The starting design is an antibody Fv modelled against a bacterial HMA domain-containing protein, with its heavy chain (HC) on the target's strands and its light chain (LC) on a loop and the adjoining helix. All structures and binding effects described here are computed, not measured.

Target sequence: MADAYKVDGMTCGGCARSVSNAIIKAAPDAAVTVDLATGTVLVDGGIPAELVRQAVETAGFDFGGVAG

Starting design: VH: QVQLVQSGAEVKKPGASVKVSCKASGYNFTYGYIHWVRQAPGQGLEWMGYIIPILDSTSYHQNFKDRVTMTRDTSISTAYMELSRLRSDDTAVYYCARDNGATPDGEYEVIWGQGTTVTVSS VL: DIVMSQSPSSLSASVGDRVTITCKSSQSLYYSGDGLNDLAWYQQKPGKSPKLLIYWASTRASGVPDRFSGSGSGTDFTLTISSLQPEDFATYYCQQEYSGWTFGQGTKLEIK

Here is the predicted structure of the unmutated complex.
């Protein structure tokens, strides 16, 4: 089951890479897809939203909650 | 083992539309990006945009955004690019490419389809 | 758009030669968060799809021979082929992946 999150402050490929890396470090089995155009981060692997939030904010971006 | 197989060559008249397909295998189609890139005869590579299959989210280059539509059908692992109001200078080979979106801890990978020749002539 | 400029547009070289191709971007491709640059190099042979050689400016893609190397940071990047082989005669493109994709105009490498 994949979950989508709103993440603000991602403006470039490096930002997407940083967020993805932080989530995978916290949950090594996660699959992560970033949509820079909408600020959406999709996480597959049943990862708790709180773990995703901590990873996103540790990477320096603003967690905006569940997107849809 | 990742493969992208594109539909066959097309000949079109000016004003028509073309829809090129890109069927993926060897990975979970919903992950990553599918980019579309074209190459006119004797010219370089021109990026048209991408689709994120799991989100059905697109981002188009400004030069194409009023003529291109990128779609996908996840049930058959296939992406599509449709270009409308064709002109003779739209004659090109059209490629799809899968960008896996990997992080520094993983390998970055871009795998290309074989290309689809679209010829626009009167 | 981030403009990518390659130099030279074409060159002739012999098997065994060392070749360098340069690429300049209109803005920095460097991301301070991980220290990587969003710059890739591709090889394309006539009638074939592009093949990724180098990503993040200096990381060699899987299966790419050691004679290919990339360097540079920020706006200035170089692809080096240390000893040309017959199969290396092709067109080479740099590509930014910082914001969308933009390709350089290409460098055609021909046999002398």
């Amino acid at each position: 089951m994949a979950d989508a999150y709103k993440v603000d402050g991602m403006t470039c490929g490096g930002c997407a890479r940083s967020v993805s890396n932080a989530i995978i470090k916290a949950a090594p089995d996660a699959a992560v897809t970033v949509d820079l155009a909408t600020g959406t981060v999709l996480v597959d692997g049943g990862i708790p939203a709180e773990l995703v939030r901590q990873a996103v904010e540790t990477a320096g971006f603003d967690f905006g909650g569940v997107a849809g | 083992q990742v493969q992208l197989v594109q539909s066959g060559a097309e000949v079109k008249k000016p004003g028509a539309s073309v829809k090129v397909s890109c069927k993926a295998s060897g990975y979970n189609f919903t992950y990553g990006y599918i980019h579309w890139v074209r190459q006119a005869p004797g010219q370089g590579l021109e990026w048209m945009g991408y689709i994120i299959p799991i989100l059905d989210s697109t981002s188009y280059h400004q030069n194409f955004k009023d003529r291109v539509t990128m779609t996908r059908d996840t049930s058959i692992s296939t992406a599509y690019m449709e270009l409308s109001r064709l002109r003779s200078d739209d004659t090109a080979v059209y490629y799809c490419a899968r960008d896996n979106g990997a992080t520094p801890d993983g390998e970055y990978e871009v795998i290309w389809g074989q290309g689809t020749t679209v010829t626009v002539s009167s | 758009d981030i403009v990518m400029s390659q130099s030279p547009s074409s060159l002739s070289a012999s098997v065994g030669d060392r070749v360098t191709i340069t690429c300049k971007s209109s803005q920095s491709l460097y991301y301070s968060g991980d220290g990587l640059n969003d710059l890739a190099w591709y090889q394309q042979k006539p009638g074939k799809s592009p093949k990724l050689l180098i990503y993040w400016a200096s990381t060699r893609a899987s299966g790419v021979p050691d004679r290919f190397s990339g360097s540079g940071s920020g706006t200035d990047f170089t692809l080096t082929i240390s000893s040309l082989q017959p199969e290396d005669f092709a067109t080479y493109y740099c590509q930014q992946e910082y914001s969308g994709w933009t390709f350089g105009q290409g460098t055609k490498l021909e046999i002398k």

Numbering is sequential along each chain, and residues without an HC or LC label belong to the target. HC Y31, Y33 and S57 hydrogen-bond to target D44, the V34 backbone and D35, respectively, with HC I52, I54 and L55 packing nearby. LC Y31 and Y98 lie against target C12, while LC D34 and D38 form salt bridges with target R17.

Problem: Does HC I52→K/S57→H give the target a stronger partner than the starting design?

Solution: No, a far weaker one is predicted. HC I52 originally rests against target D35, and HC S57 hydrogen-bonds to it. The variant cannot be placed reliably, so its contacts are unknown, but two larger side chains may crowd that aspartate.

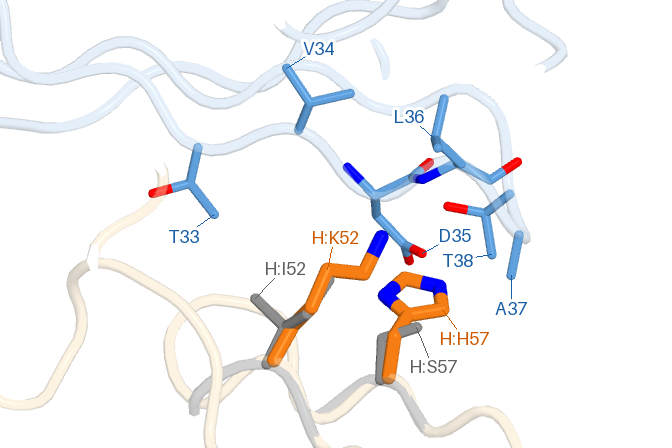
HC I52→K/S57→H overlaid on the earlier pose near target T33 to T38, with old side chains gray, new ones orange and target residues blue. Dashes in these pictures mark polar contacts in a single prediction; the discussion ignores those that don't recur across predictions.

Problem: Suppose HC L55→Y/LC Y31→F is introduced. What happens to binding?

Solution: Probably little changes, and the starting design stays. The new HC tyrosine trades target D35 and T40 for A4 and L42. LC F31 keeps the contacts with target C12, G14, C15 and S18, suggesting that the lost hydroxyl is dispensable.

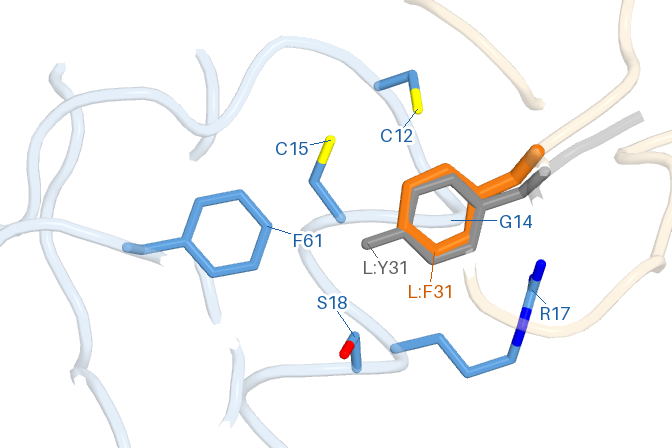
LC Y31→F beside target C12, G14, C15 and S18.

Problem: How would you describe the impact of HC S57→H/LC L36→Y on binding?

Solution: Strongly negative, most likely. The mutations replace the serine bonded to target D35 and a leucine lying against R17, and no dependable pose emerges. HC S57→H recurs from the first round, which casts suspicion on it without isolating it.

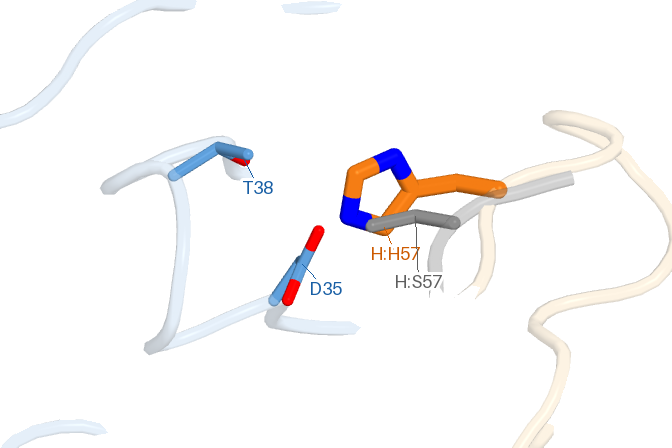
HC S57→H beside target D35 and T38.

Problem: Could you check whether LC D34→E/D38→T makes a stronger partner?

Solution: It makes a much weaker one, by prediction. Both original aspartates pair with target R17, and LC D38 also hydrogen-bonds to the G14 backbone. The new arrangement is uncertain, but threonine removes a charge and glutamate extends the other's reach, plausibly spoiling the fit around the arginine.

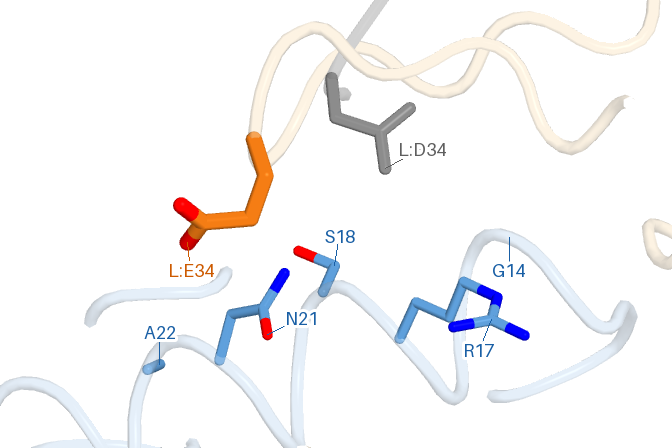
LC D34→E near target G14, R17 and S18.

Problem: If the binder takes HC I54→F/LC Y31→M, what happens to binding?

Solution: Little change is expected, and neither mutation is kept. HC F54 retains target L42 and reaches A2, while LC M31 holds target G14 and C15 but gives up C12 and S18. HC G32 and Y33 gain strand contacts, so gains and losses may cancel.

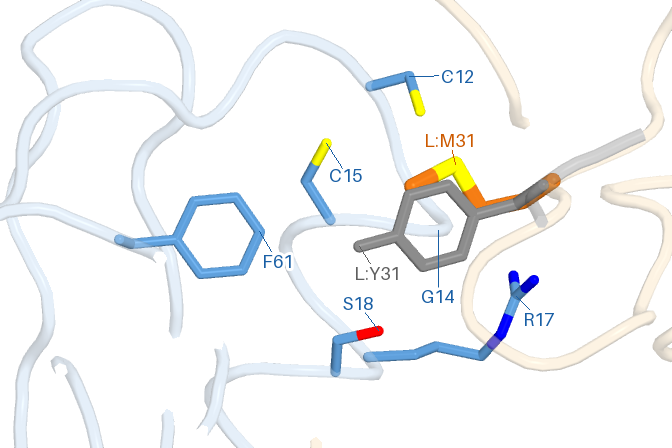
LC Y31→M beside target C12, G14, C15 and S18.

Problem: What is the impact of HC Y33→R/S57→M?

Solution: Sharply negative for predicted binding. The original side chains hydrogen-bond to the target's V34 backbone and to D35, and the variant finds no convincing position. Losing both hydroxyls may loosen the hold on this strand, and methionine is a poor substitute as a partner for a carboxylate.

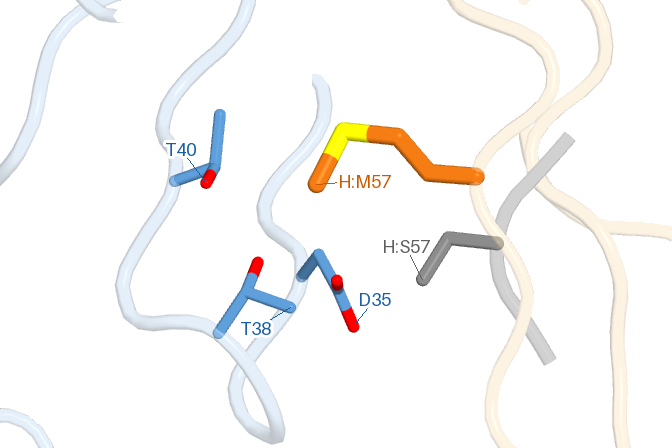
HC S57→M near target D35, T38 and T40.

Problem: Does HC I54→V/D105→S give the target a stronger partner?

Solution: No, an equivalent one is predicted, so the starting design remains. The smaller valine still reaches target L42, and HC position 105 makes no lasting contact before or after. HC G32 and Y33 gain strand contacts while HC Y31 loses target A31, with no evident net benefit.

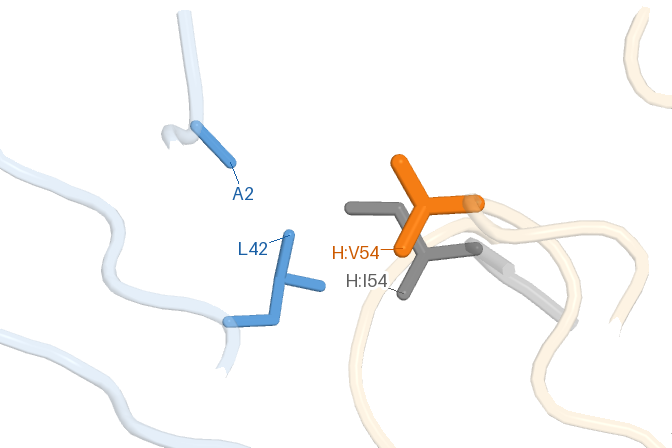
HC I54→V beside target A2 and L42.

Problem: Suppose LC E97→T/Y98→L is introduced. How does binding respond?

Solution: It probably weakens. LC position 97 only grazes target G13 either way. Leucine keeps the tyrosine's contact with target C12 and its backbone hydrogen bond to G13, which needs no particular side chain. These contacts do not explain the decline.

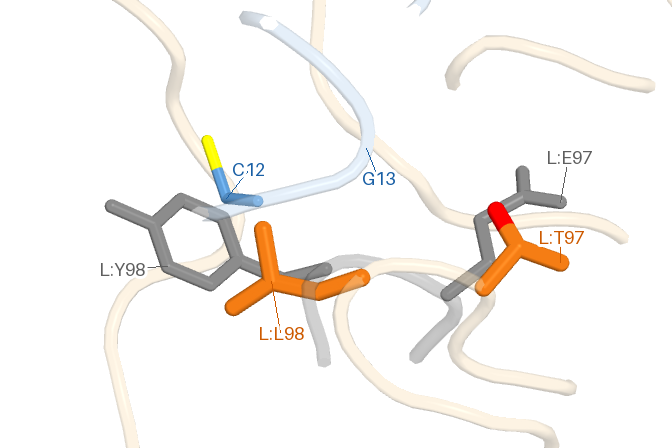
LC E97→T/Y98→L beside target C12 and G13.

Problem: How would you describe the effect of LC L36→D/W56→E on binding?

Solution: Negative, most likely. Leucine and tryptophan both lie against target R17. The new aspartate forms a salt bridge with it, but the glutamate hardly reaches it. With LC D34 and D38 already supplying negative charge, further acids may be worth less than the nonpolar cover they replace.

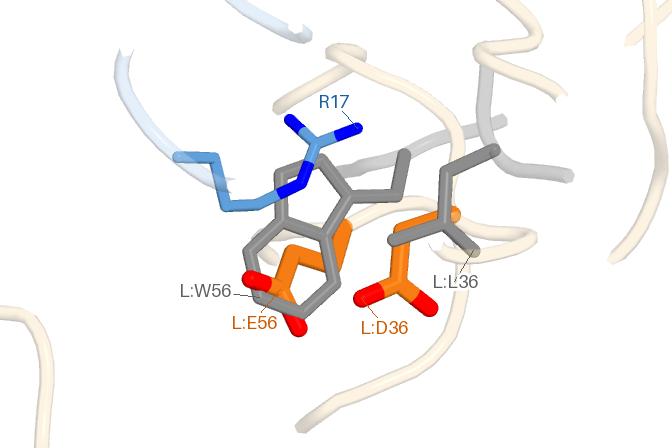
LC L36→D/W56→E around target R17.

Problem: Could you check whether HC I52→H/I54→W makes a stronger partner?

Solution: It makes a comparable one in the model and is not retained. Histidine stays against target D35 and adds a hydrogen bond to T33, while tryptophan spans A4 and L42. HC Y31 gains strand contacts but loses its hydrogen bond to target D44, perhaps offsetting the additions.

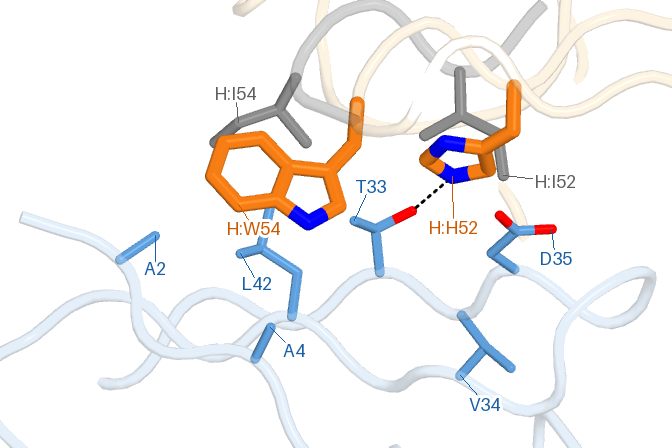
HC I52→H/I54→W near target A4, T33, D35 and L42.

Problem: What happens to binding if LC Y31→I/Y98→R is introduced?

Solution: It probably weakens greatly. Both tyrosines originally touch target C12, and without them the pose is unresolved. A branched aliphatic residue and a charged one may cover this cysteine-containing turn less well than flat rings do.

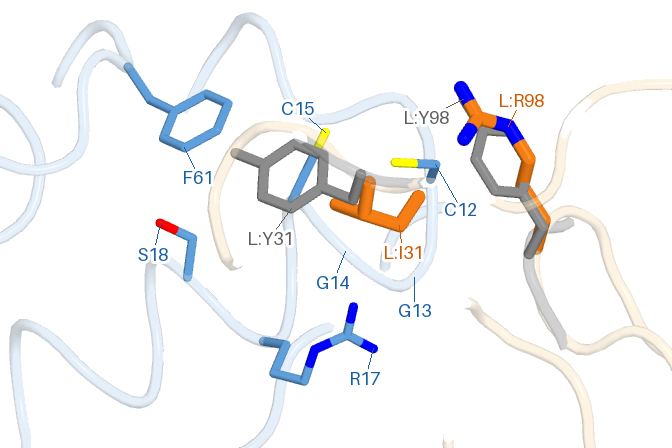
LC Y31→I/Y98→R overlaid on the earlier pose near target C12, G13, G14 and C15.

Problem: What impact does LC S99→I/W101→Y have on binding?

Solution: Positive, most likely, and this becomes the best design so far. Unlike the serine, LC I99 brushes target T11 and C12, while LC position 101 still has no regular contact. Elsewhere, HC Y50 gains a hydrogen bond to target D35, and HC G32 and Y33 engage target T33. Added nonpolar surface or better seating may help, but neither mutation can be credited alone.

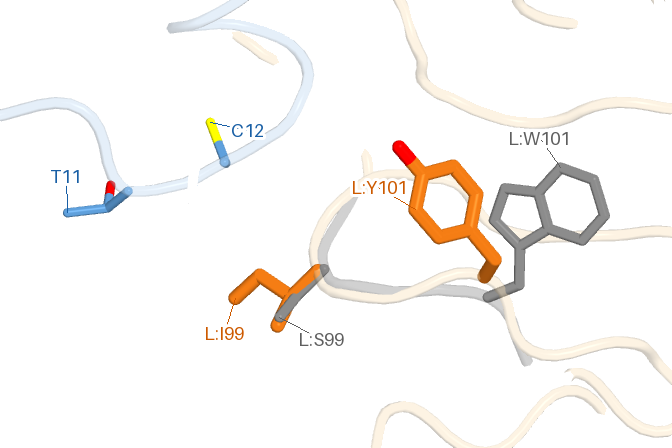
LC S99→I/W101→Y with target T11 and C12.

Problem: Does HC Y31→A/S57→G make a stronger partner than the best design so far?

Solution: No, a far weaker one is predicted. The mutations remove the side chains that hydrogen-bond to target D44 and D35, and no trustworthy pose results. Glycine cannot crowd anything, so smallness alone may not suffice at HC position 57, although the missing tyrosine could also be responsible.

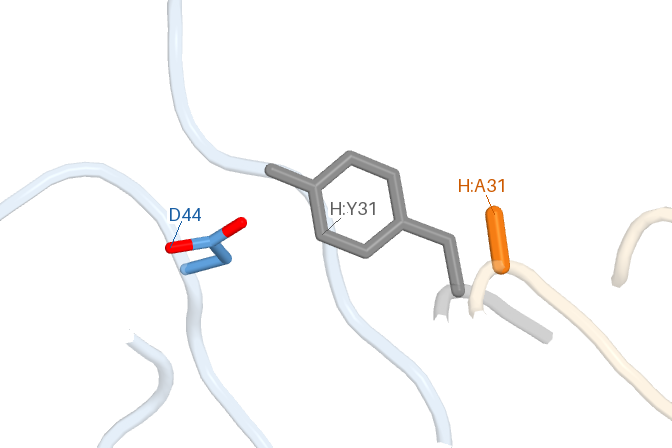
HC Y31→A beside target D44.

Problem: Suppose HC L55→Y/LC D34→N is introduced. What happens to binding?

Solution: It likely falls steeply. The tyrosine shifts from target T40 to A4 and L42, and the neutral asparagine exchanges a salt bridge with R17 for glancing contacts. Heavy-chain hydrogen bonds to target V32, T33 and D35 also disappear. Since HC L55→Y is tolerated in the second round, the lost charge is the likelier cause, though the backgrounds differ.

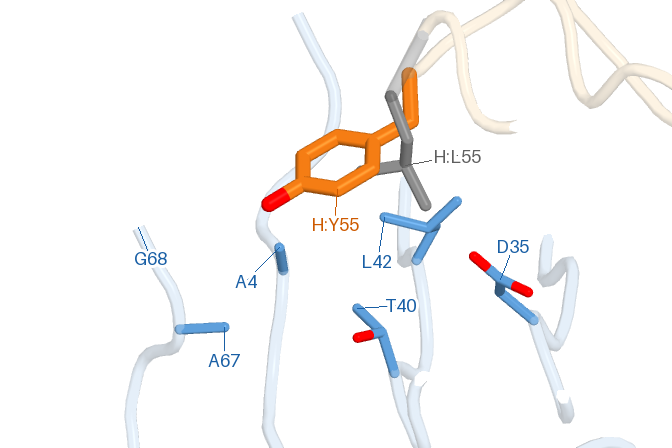
HC L55→Y near target A4, D35, T40 and L42.

Problem: How would you describe the impact of HC S59→D/E107→R?

Solution: Positive for predicted binding, and both mutations carry forward. HC D59 settles against target A37, which the serine only skims. HC position 107 reverses its charge without any persistent target contact. An indirect effect is possible, but the contacts offer little explanation.

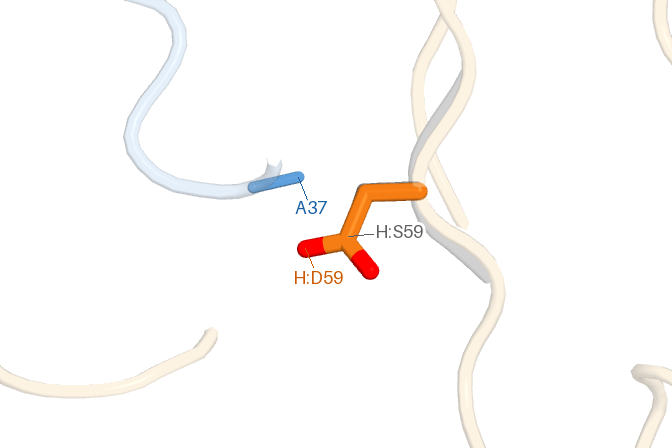
HC S59→D beside target A37.

Problem: Could you check whether LC Y31→R/D38→S makes a stronger partner?

Solution: It is expected to make a much weaker one. The tyrosine covers the target's cysteines, and the aspartate holds G13, G14 and R17. The variant's placement is unclear, but removing an acid and adding a positive charge near target R17 could turn attraction into repulsion.

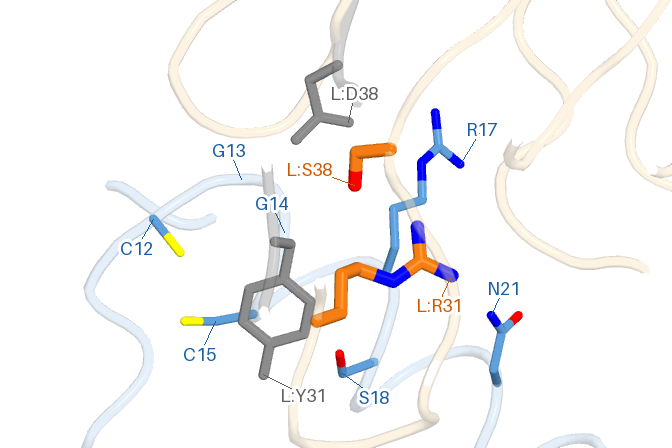
LC Y31→R/D38→S near target C12, G14, C15 and R17.

Problem: If the binder takes HC Y31→R/I54→V, what happens to binding?

Solution: It likely improves, and both mutations join the best design so far. Arginine replaces the tyrosine's hydrogen bond to target D44 with a salt bridge and also lies against A31. Valine keeps target L42. Because HC I54→V is part of the neutral seventh round, the new charge pair is the more plausible source, though it is not tested alone.

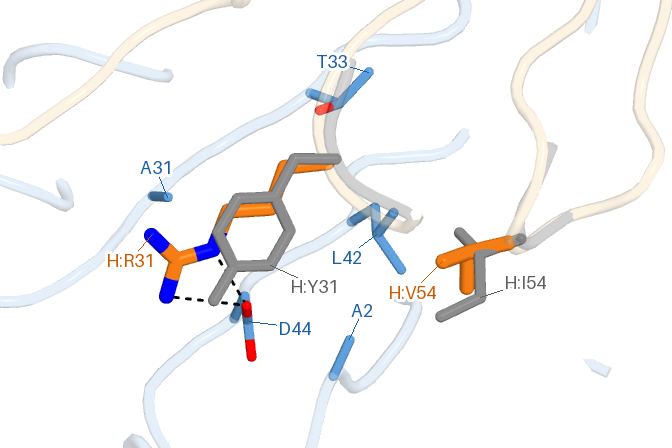
HC Y31→R/I54→V near target A31, L42 and D44.

Problem: What is the impact of LC W56→K/Y98→W on binding?

Solution: Negligible, most likely, so neither is kept. LC K56 still lies against target R17 despite their like charges, perhaps using its long hydrocarbon stem. LC W98 preserves the contact with target C12 and the backbone hydrogen bond to G13.

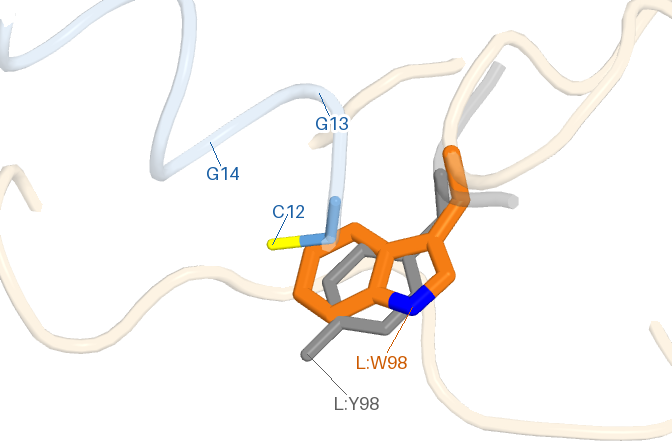
LC Y98→W beside target C12, G13 and G14.

The best design overall comes from the seventeenth round and carries HC Y31→R/I54→V/S59→D/E107→R and LC S99→I/W101→Y. It is predicted to bind far better than the start, and its interface is modelled with confidence.

Final design: VH: QVQLVQSGAEVKKPGASVKVSCKASGYNFTRGYIHWVRQAPGQGLEWMGYIIPVLDSTDYHQNFKDRVTMTRDTSISTAYMELSRLRSDDTAVYYCARDNGATPDGRYEVIWGQGTTVTVSS VL: DIVMSQSPSSLSASVGDRVTITCKSSQSLYYSGDGLNDLAWYQQKPGKSPKLLIYWASTRASGVPDRFSGSGSGTDFTLTISSLQPEDFATYYCQQEYIGYTFGQGTKLEIK

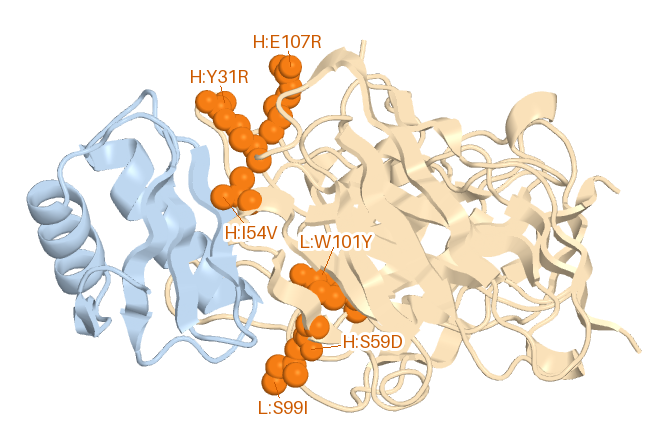
The final complex, with the target pale blue, the binder pale orange and side chains that differ from the start as orange spheres.

On the target's helix and loop, the predictions favor aspartates at LC 34 and 38 to pair with R17, flanked by side chains with nonpolar surface at LC 36 and 56. Around target C12 they favor aromatic rings at LC 31 and 98, with isoleucine at LC 99 alongside, although methionine also appears acceptable at LC 31.

On the strands, they favor arginine at HC 31 for target D44, tyrosine at HC 33 for the V34 backbone, and the hydroxyls of HC Y50 and S57 for target D35. HC 54 accepts hydrophobic residues of various sizes against target L42, with no clear reward for bulk.

Because every mutation is tested in a pair, what to avoid remains an inference. The predictions disfavor replacing HC S57, disturbing either aspartate at target R17, exchanging that arginine's nonpolar neighbors for more acids, and giving up the ring at LC 98.